The target is a bacterial polyketide cyclase.

Target sequence: MTEPNGHHPLKSLAQSGSCQFTTRTPTIERQRTADEMPRSVHNVDQETLSATLSVAAPAAKVFAVLADPTSHSAIDGTGWIQKCVDLTPLTEVGQIFRMDMYHANHPNGDYKVVNKVDVLDPQRAIGWLTGHEKDDGQLEFGGWSWRYDLVPLGPSETEVTLTYDWSAVPRFRREHIQFPPFGPDHLTNSLHHLAELAG

Starting nanobody, numbered sequentially along the chain: QVQLQESGGGLVQAGGSLRLSCTYSGQLLNVDIAGWFRQAPGKERETVATIRIDDGSTQYADAVKGRFTISRDNAKDTVYLEMNSLKPEDTAVYYCASILDPALPGGAVNWGQGTQVTVSS

All structures and binding changes described here are computed, not measured.

## Step 1: Positions 30 and 104

Relative to the starting sequence, aspartate in place of Asn30 and proline in place of Leu104 weaken the predicted association. Asn30 in CDR1 had rested against target Phe172. Leu104 in CDR3 had packed against target Trp144, Ile177 and Phe179, its backbone hydrogen-bonded to His106. The variant cannot be placed reliably; proline may distort the loop, but either substitution could be responsible.

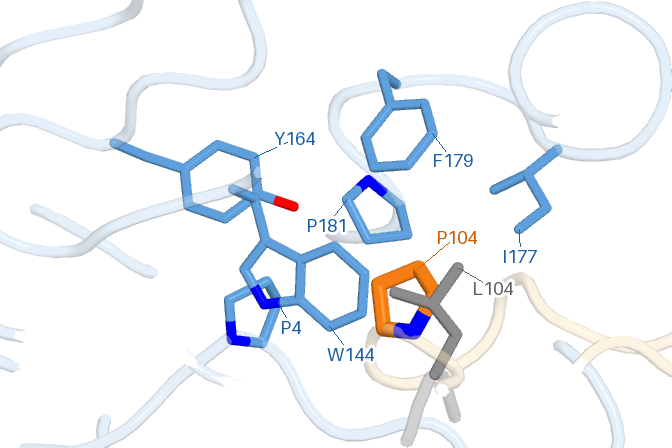
Proline (orange) in place of Leu104 (gray), with target residues including Trp144, Ile177 and Phe179 in blue. The close-ups each come from a single predicted structure, whose polar contacts are dashed; the text counts only contacts that most of the models share.

## Step 2: Position 103

Serine in place of Ala103 is predicted to be neutral for binding. It keeps alanine's contacts with target Gly131 and Trp144 and adds Val113 and His132, while binder Pro105 loses target His103. These changes may offset each other, and alanine stays.

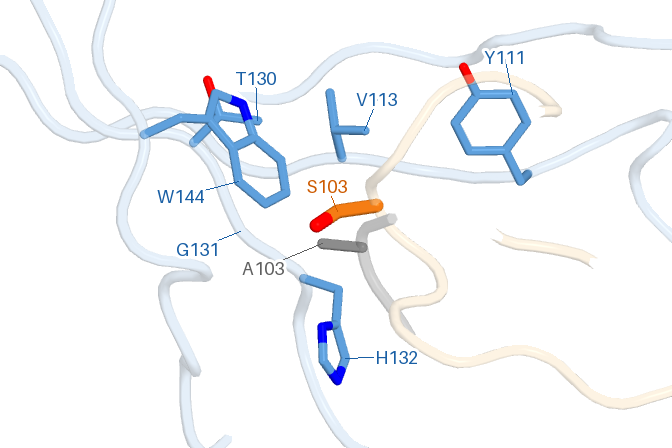
Serine in place of Ala103, with target Val113, Gly131, His132 and Trp144.

## Step 3: Positions 100 and 107

Phenylalanine in place of Leu100, with arginine in place of Gly107, is expected to lower affinity. Leu100 had lain against target Ile177 with a backbone hydrogen bond to Arg173, while Gly107 only grazed target His176 and Ile177. The added bulk may crowd this edge, though there is no dependable structure to check.

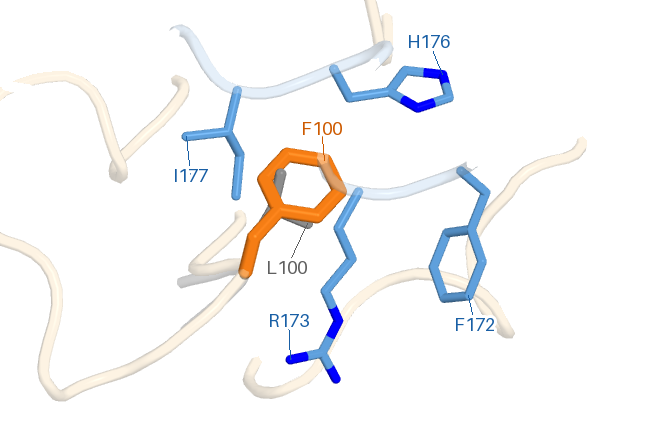
Phenylalanine in place of Leu100, with target Phe172, Arg173, His176 and Ile177.

## Step 4: Positions 100 and 102

Phenylalanine in place of both Leu100 and Pro102 gives a large loss of predicted affinity. In the parent sequence, Pro102 sits against target His132 and its backbone hydrogen-bonds to His106. No convincing binding arrangement emerges, perhaps because the loop cannot accommodate both rings.

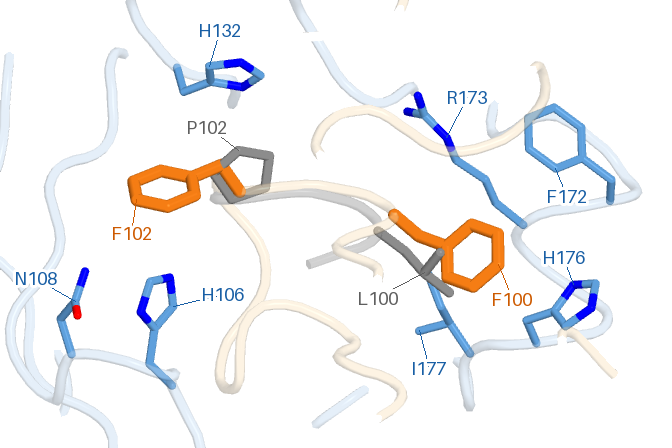
Phenylalanine in place of Pro102 and Leu100, with target His106, His132, Arg173 and Ile177.

## Step 5: Position 107

With asparagine in place of Gly107, the complex is predicted to form more readily. Where glycine hardly reached the target, asparagine hydrogen-bonds to the backbone of Gln178 and packs against Pro181. Binder Gly106 and Trp111 also gain hydrogen bonds to target His103 and Asn105, respectively, suggesting a better-seated loop. Asn107 joins the parent sequence.

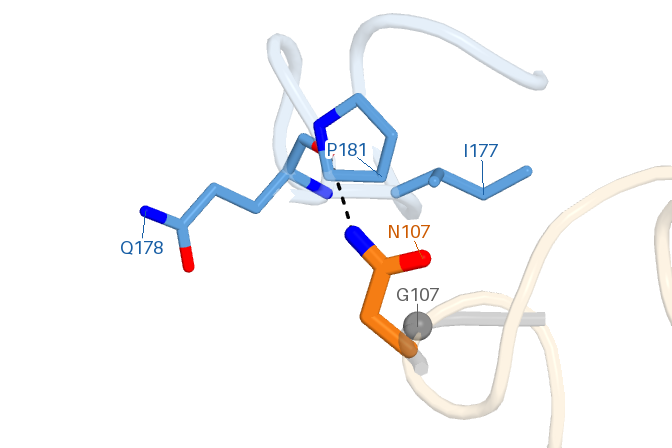
Asparagine in place of Gly107, with target Ile177, Gln178 and Pro181.

## Step 6: Positions 104 and 107

Arginine in place of Leu104 and glycine in place of Asn107 shift predicted binding sharply for the worse, leaving the nanobody's position uncertain. The amide that reached target Gln178 is gone, and a charge replaces the leucine beside target Trp144, Ile177 and Phe179. Burying a charge there is probably costly.

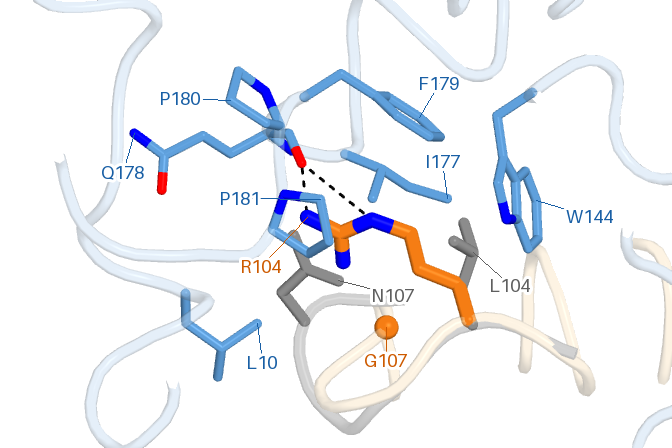
Arginine in place of Leu104 and glycine in place of Asn107, with target Trp144, Gln178 and Phe179.

## Step 7: Position 102

Relative to the parent sequence, phenylalanine in place of Pro102 weakens the modelled association. The ring keeps proline's contact with target His132 and adds His106 and Tyr111. However, binder Arg52 loses a salt bridge to target Glu140, and binder Gly106 its hydrogen bond to target His103. Fitting the ring seems to disturb its surroundings.

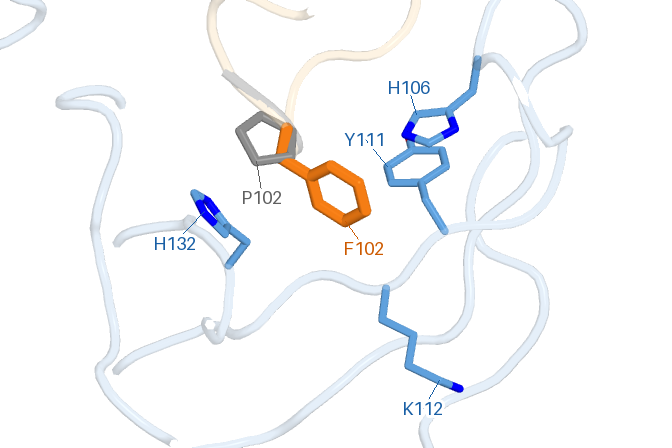
Phenylalanine in place of Pro102, with target His106, Tyr111 and His132.

## Step 8: Positions 103 and 104

For valine in place of Ala103 with tryptophan in place of Leu104, the binding prediction is strongly unfavorable. Both original residues touched target Trp144, with the alanine also against Gly131 and His132. Enlarging both may overfill the site, but the variant's geometry is too uncertain to tell.

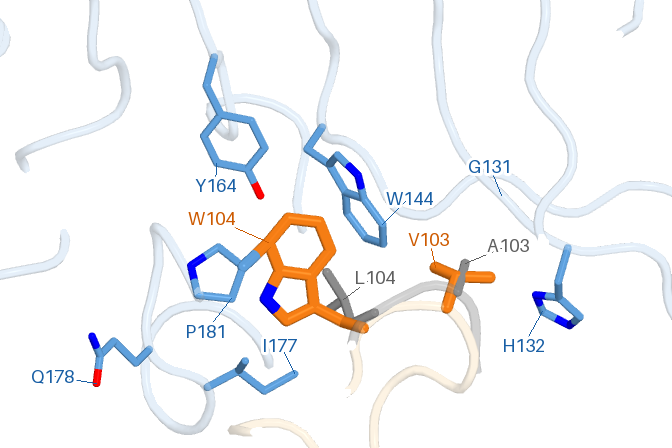
Tryptophan in place of Leu104 and valine in place of Ala103, with target Gly131, Trp144 and Ile177.

## Step 9: Positions 100, 102 and 104

Valine in place of Leu100, with phenylalanine in place of both Pro102 and Leu104, is expected to lower affinity greatly. The replaced residues had together covered target His132, Trp144, His176, Ile177 and Phe179, and no trustworthy complex remains. Phe102 was unfavorable alone and probably contributes; the other effects cannot be separated.

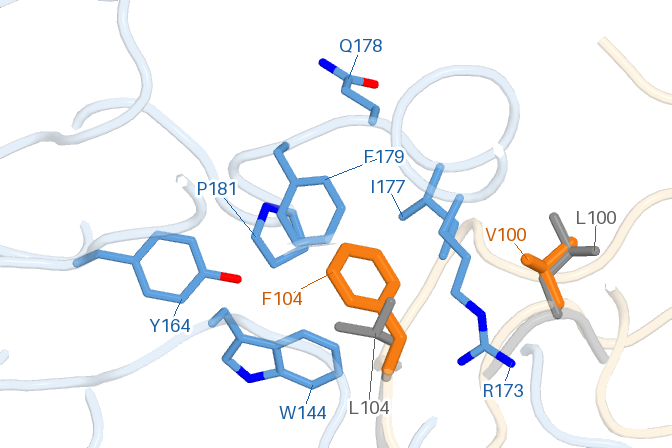
Phenylalanine in place of Leu104 and valine in place of Leu100, with target Trp144, Arg173 and Ile177.

## Step 10: Positions 104 and 109

Asparagine in place of Leu104 and aspartate in place of Val109 bring a large loss of predicted affinity. The nanobody shifts. Asn104 still touches target Trp144 and Phe179 but loses Ile177 and the backbone bond to His106. Asp109 meets target His176 instead of Asn105, His106 and Pro107. Polar groups likely substitute poorly for the original hydrophobic packing.

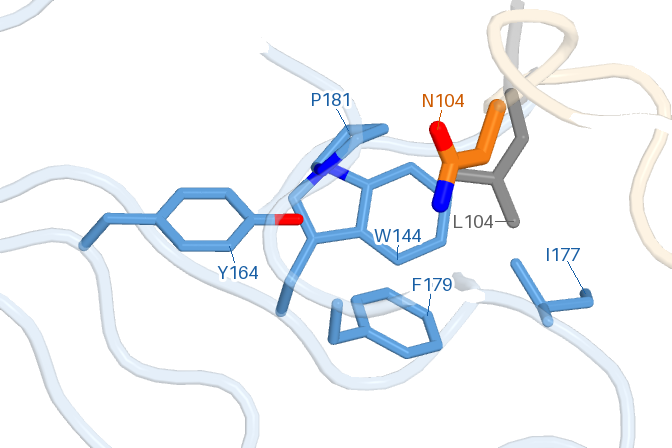
Asparagine in place of Leu104, with target Trp144, Ile177, Phe179 and Pro181.

## Step 11: Positions 55 and 102

With glutamate in place of Asp55 and alanine in place of Pro102, the modelled complex forms more readily. Asp55 in CDR2 had no consistent contact. The longer glutamate reaches target Lys134 and hydrogen-bonds to the backbones of Asp135 and Asp136, despite their like charge. Ala102 retains target His132, and binder Ser57 takes over from Gln59 in bonding to target Asp135. Either substitution could explain the gain, and both carry forward.

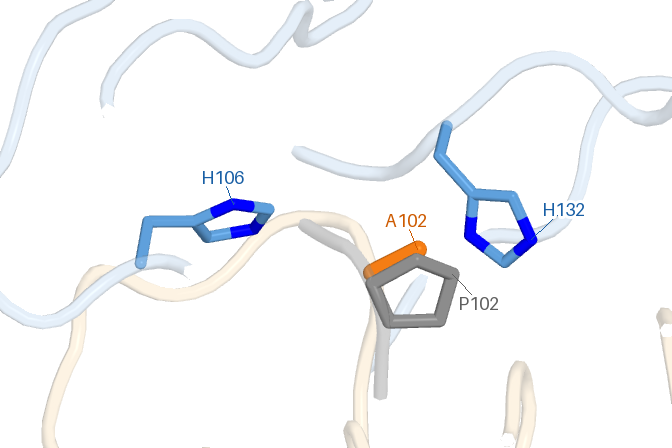
Alanine in place of Pro102, with target His106 and His132.

## Step 12: Positions 52 and 104

Tryptophan in place of Arg52 and tyrosine in place of Leu104 shift predicted binding unfavorably. Trp52 adds target His132 and Asp135 to arginine's contact with Lys134. Tyr104 loses target Trp144 and hydrogen-bonds to the Gln178 backbone, while binder Asn107 loses its hold on Gln178 and Pro181. The tyrosine and asparagine may be competing.

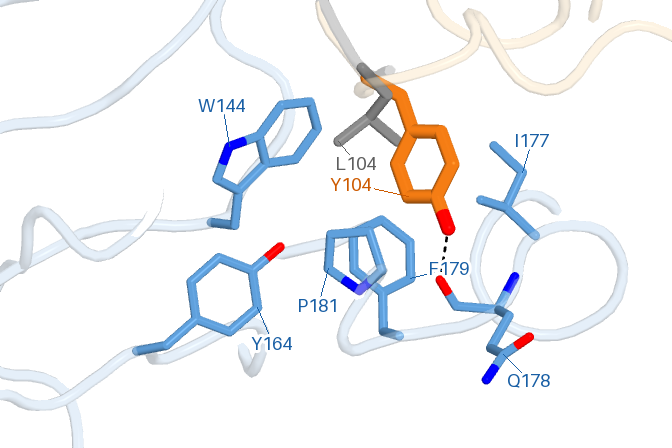
Tyrosine in place of Leu104, with target Trp144, Gln178 and Pro181.

## Step 13: Position 104

Relative to the parent sequence, tyrosine in place of Leu104 alone weakens the computed association. It keeps leucine's packing partners and bonds to the backbone of target Gln178. Binder Asn107 again lets go of target Gln178 and Pro181, and binder Gly106 loses a hydrogen bond to target Asn105. Tyrosine apparently fits, but at its neighbors' expense.

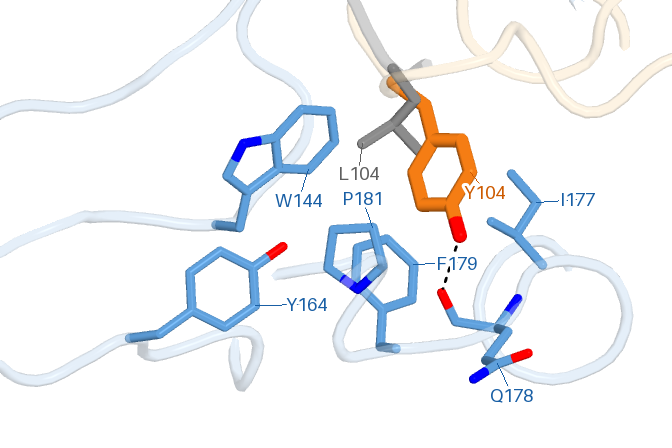
Tyrosine in place of Leu104, with target Trp144, Ile177, Gln178 and Phe179.

## Step 14: Positions 52, 59 and 104

For tryptophan in place of Arg52, lysine in place of Gln59 and tyrosine in place of Leu104, the binding prediction is unfavorable. Lys59 forms a salt bridge with target Asp135 where glutamine had no steady partner, and Trp52 hydrogen-bonds to the same aspartate. Yet Tyr104 again takes over Asn107's bond to target Gln178, and the CDR2 contacts seem insufficient compensation.

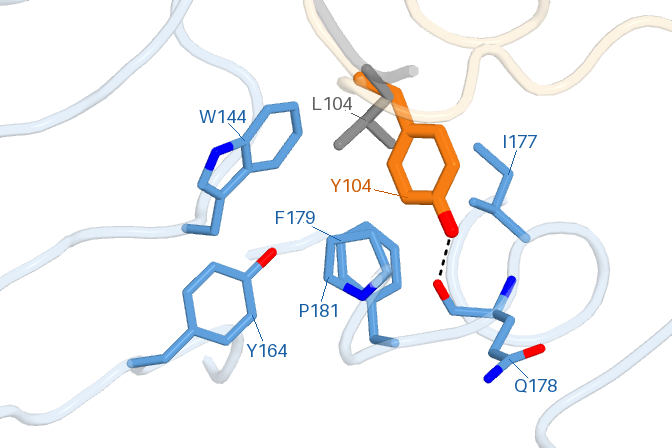
Tyrosine in place of Leu104, with target Gln178, Phe179 and Pro181.

## Step 15: Positions 52, 104 and 107

Tryptophan in place of Arg52, tyrosine in place of Leu104 and glycine in place of Asn107 are expected to boost affinity. Trp52 lies against target His132 as well as Lys134. Tyr104 keeps leucine's packing and supplies the bond to target Gln178 formerly made by Asn107, while binder Gly106 gains a backbone hydrogen bond to target Tyr111.

Only Gly107 distinguishes this variant from step 12, so removing the asparagine is what reverses the outcome, plausibly by ending its competition with tyrosine. The contribution of Trp52 remains unknown. All three substitutions are kept.

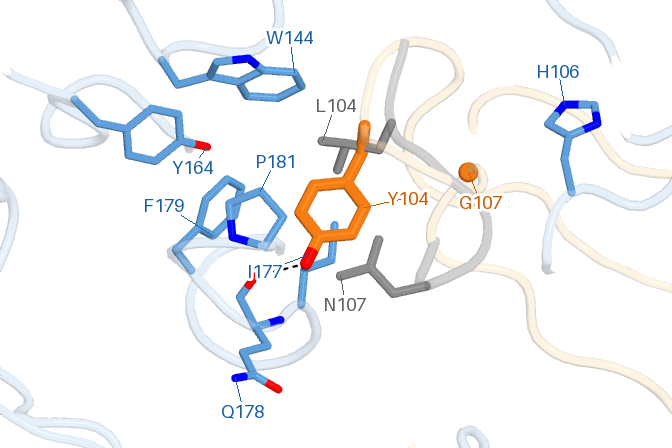
Tyrosine in place of Leu104 and glycine in place of Asn107, with target His106, Trp144 and Gln178.

## What this target wants

Step 15 gives the best design, predicted to bind far better than the start. It carries Trp52, Glu55, Ala102 and Tyr104, with glycine restored at 107.

Final sequence: QVQLQESGGGLVQAGGSLRLSCTYSGQLLNVDIAGWFRQAPGKERETVATIWIDEGSTQYADAVKGRFTISRDNAKDTVYLEMNSLKPEDTAVYYCASILDAAYPGGAVNWGQGTQVTVSS

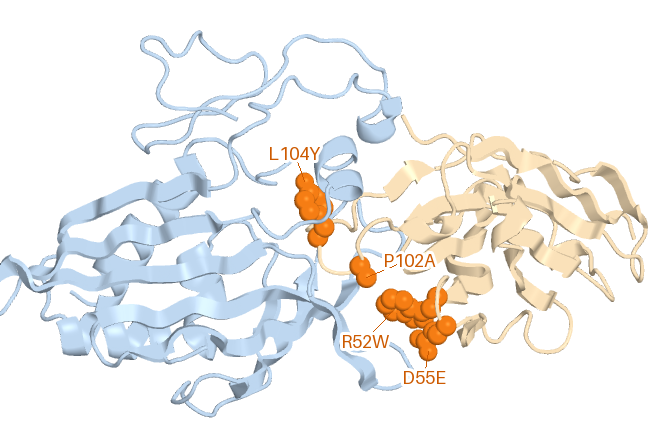
The final complex, with the target pale blue, the binder pale orange and side chains differing from the start as orange spheres.

The predictions favor an interface carried by CDR3. Leu100 covers target Phe172 and Ile177, Asp101 pairs with target Arg173, and Pro105 meets target Trp80 and Pro181. Small side chains at 102 and 103 suit the surface around target Gly131, His132 and Trp144.

Binder position 104 needs to pack against target Trp144, Ile177 and Phe179, and is best chosen together with 107. Either Leu104 with Asn107 or Tyr104 with Gly107 provides that packing and a hydrogen bond to the target's Gln178 backbone.

Around this core, the favored design sets Trp52, Asp54 and Glu55 against target Lys134, polar Ser57 and Gln59 against target Asp135, and hydrophobic Phe37, Ile99, Val109 and Trp111 around target Pro107.

The predictions argue against phenylalanine at 102 and against combining Tyr104 with Asn107. They also disfavor proline, arginine, asparagine, tryptophan or phenylalanine at 104, phenylalanine or valine at 100, valine at 103, arginine at 107 and aspartate at 109, though these were tested only alongside other substitutions.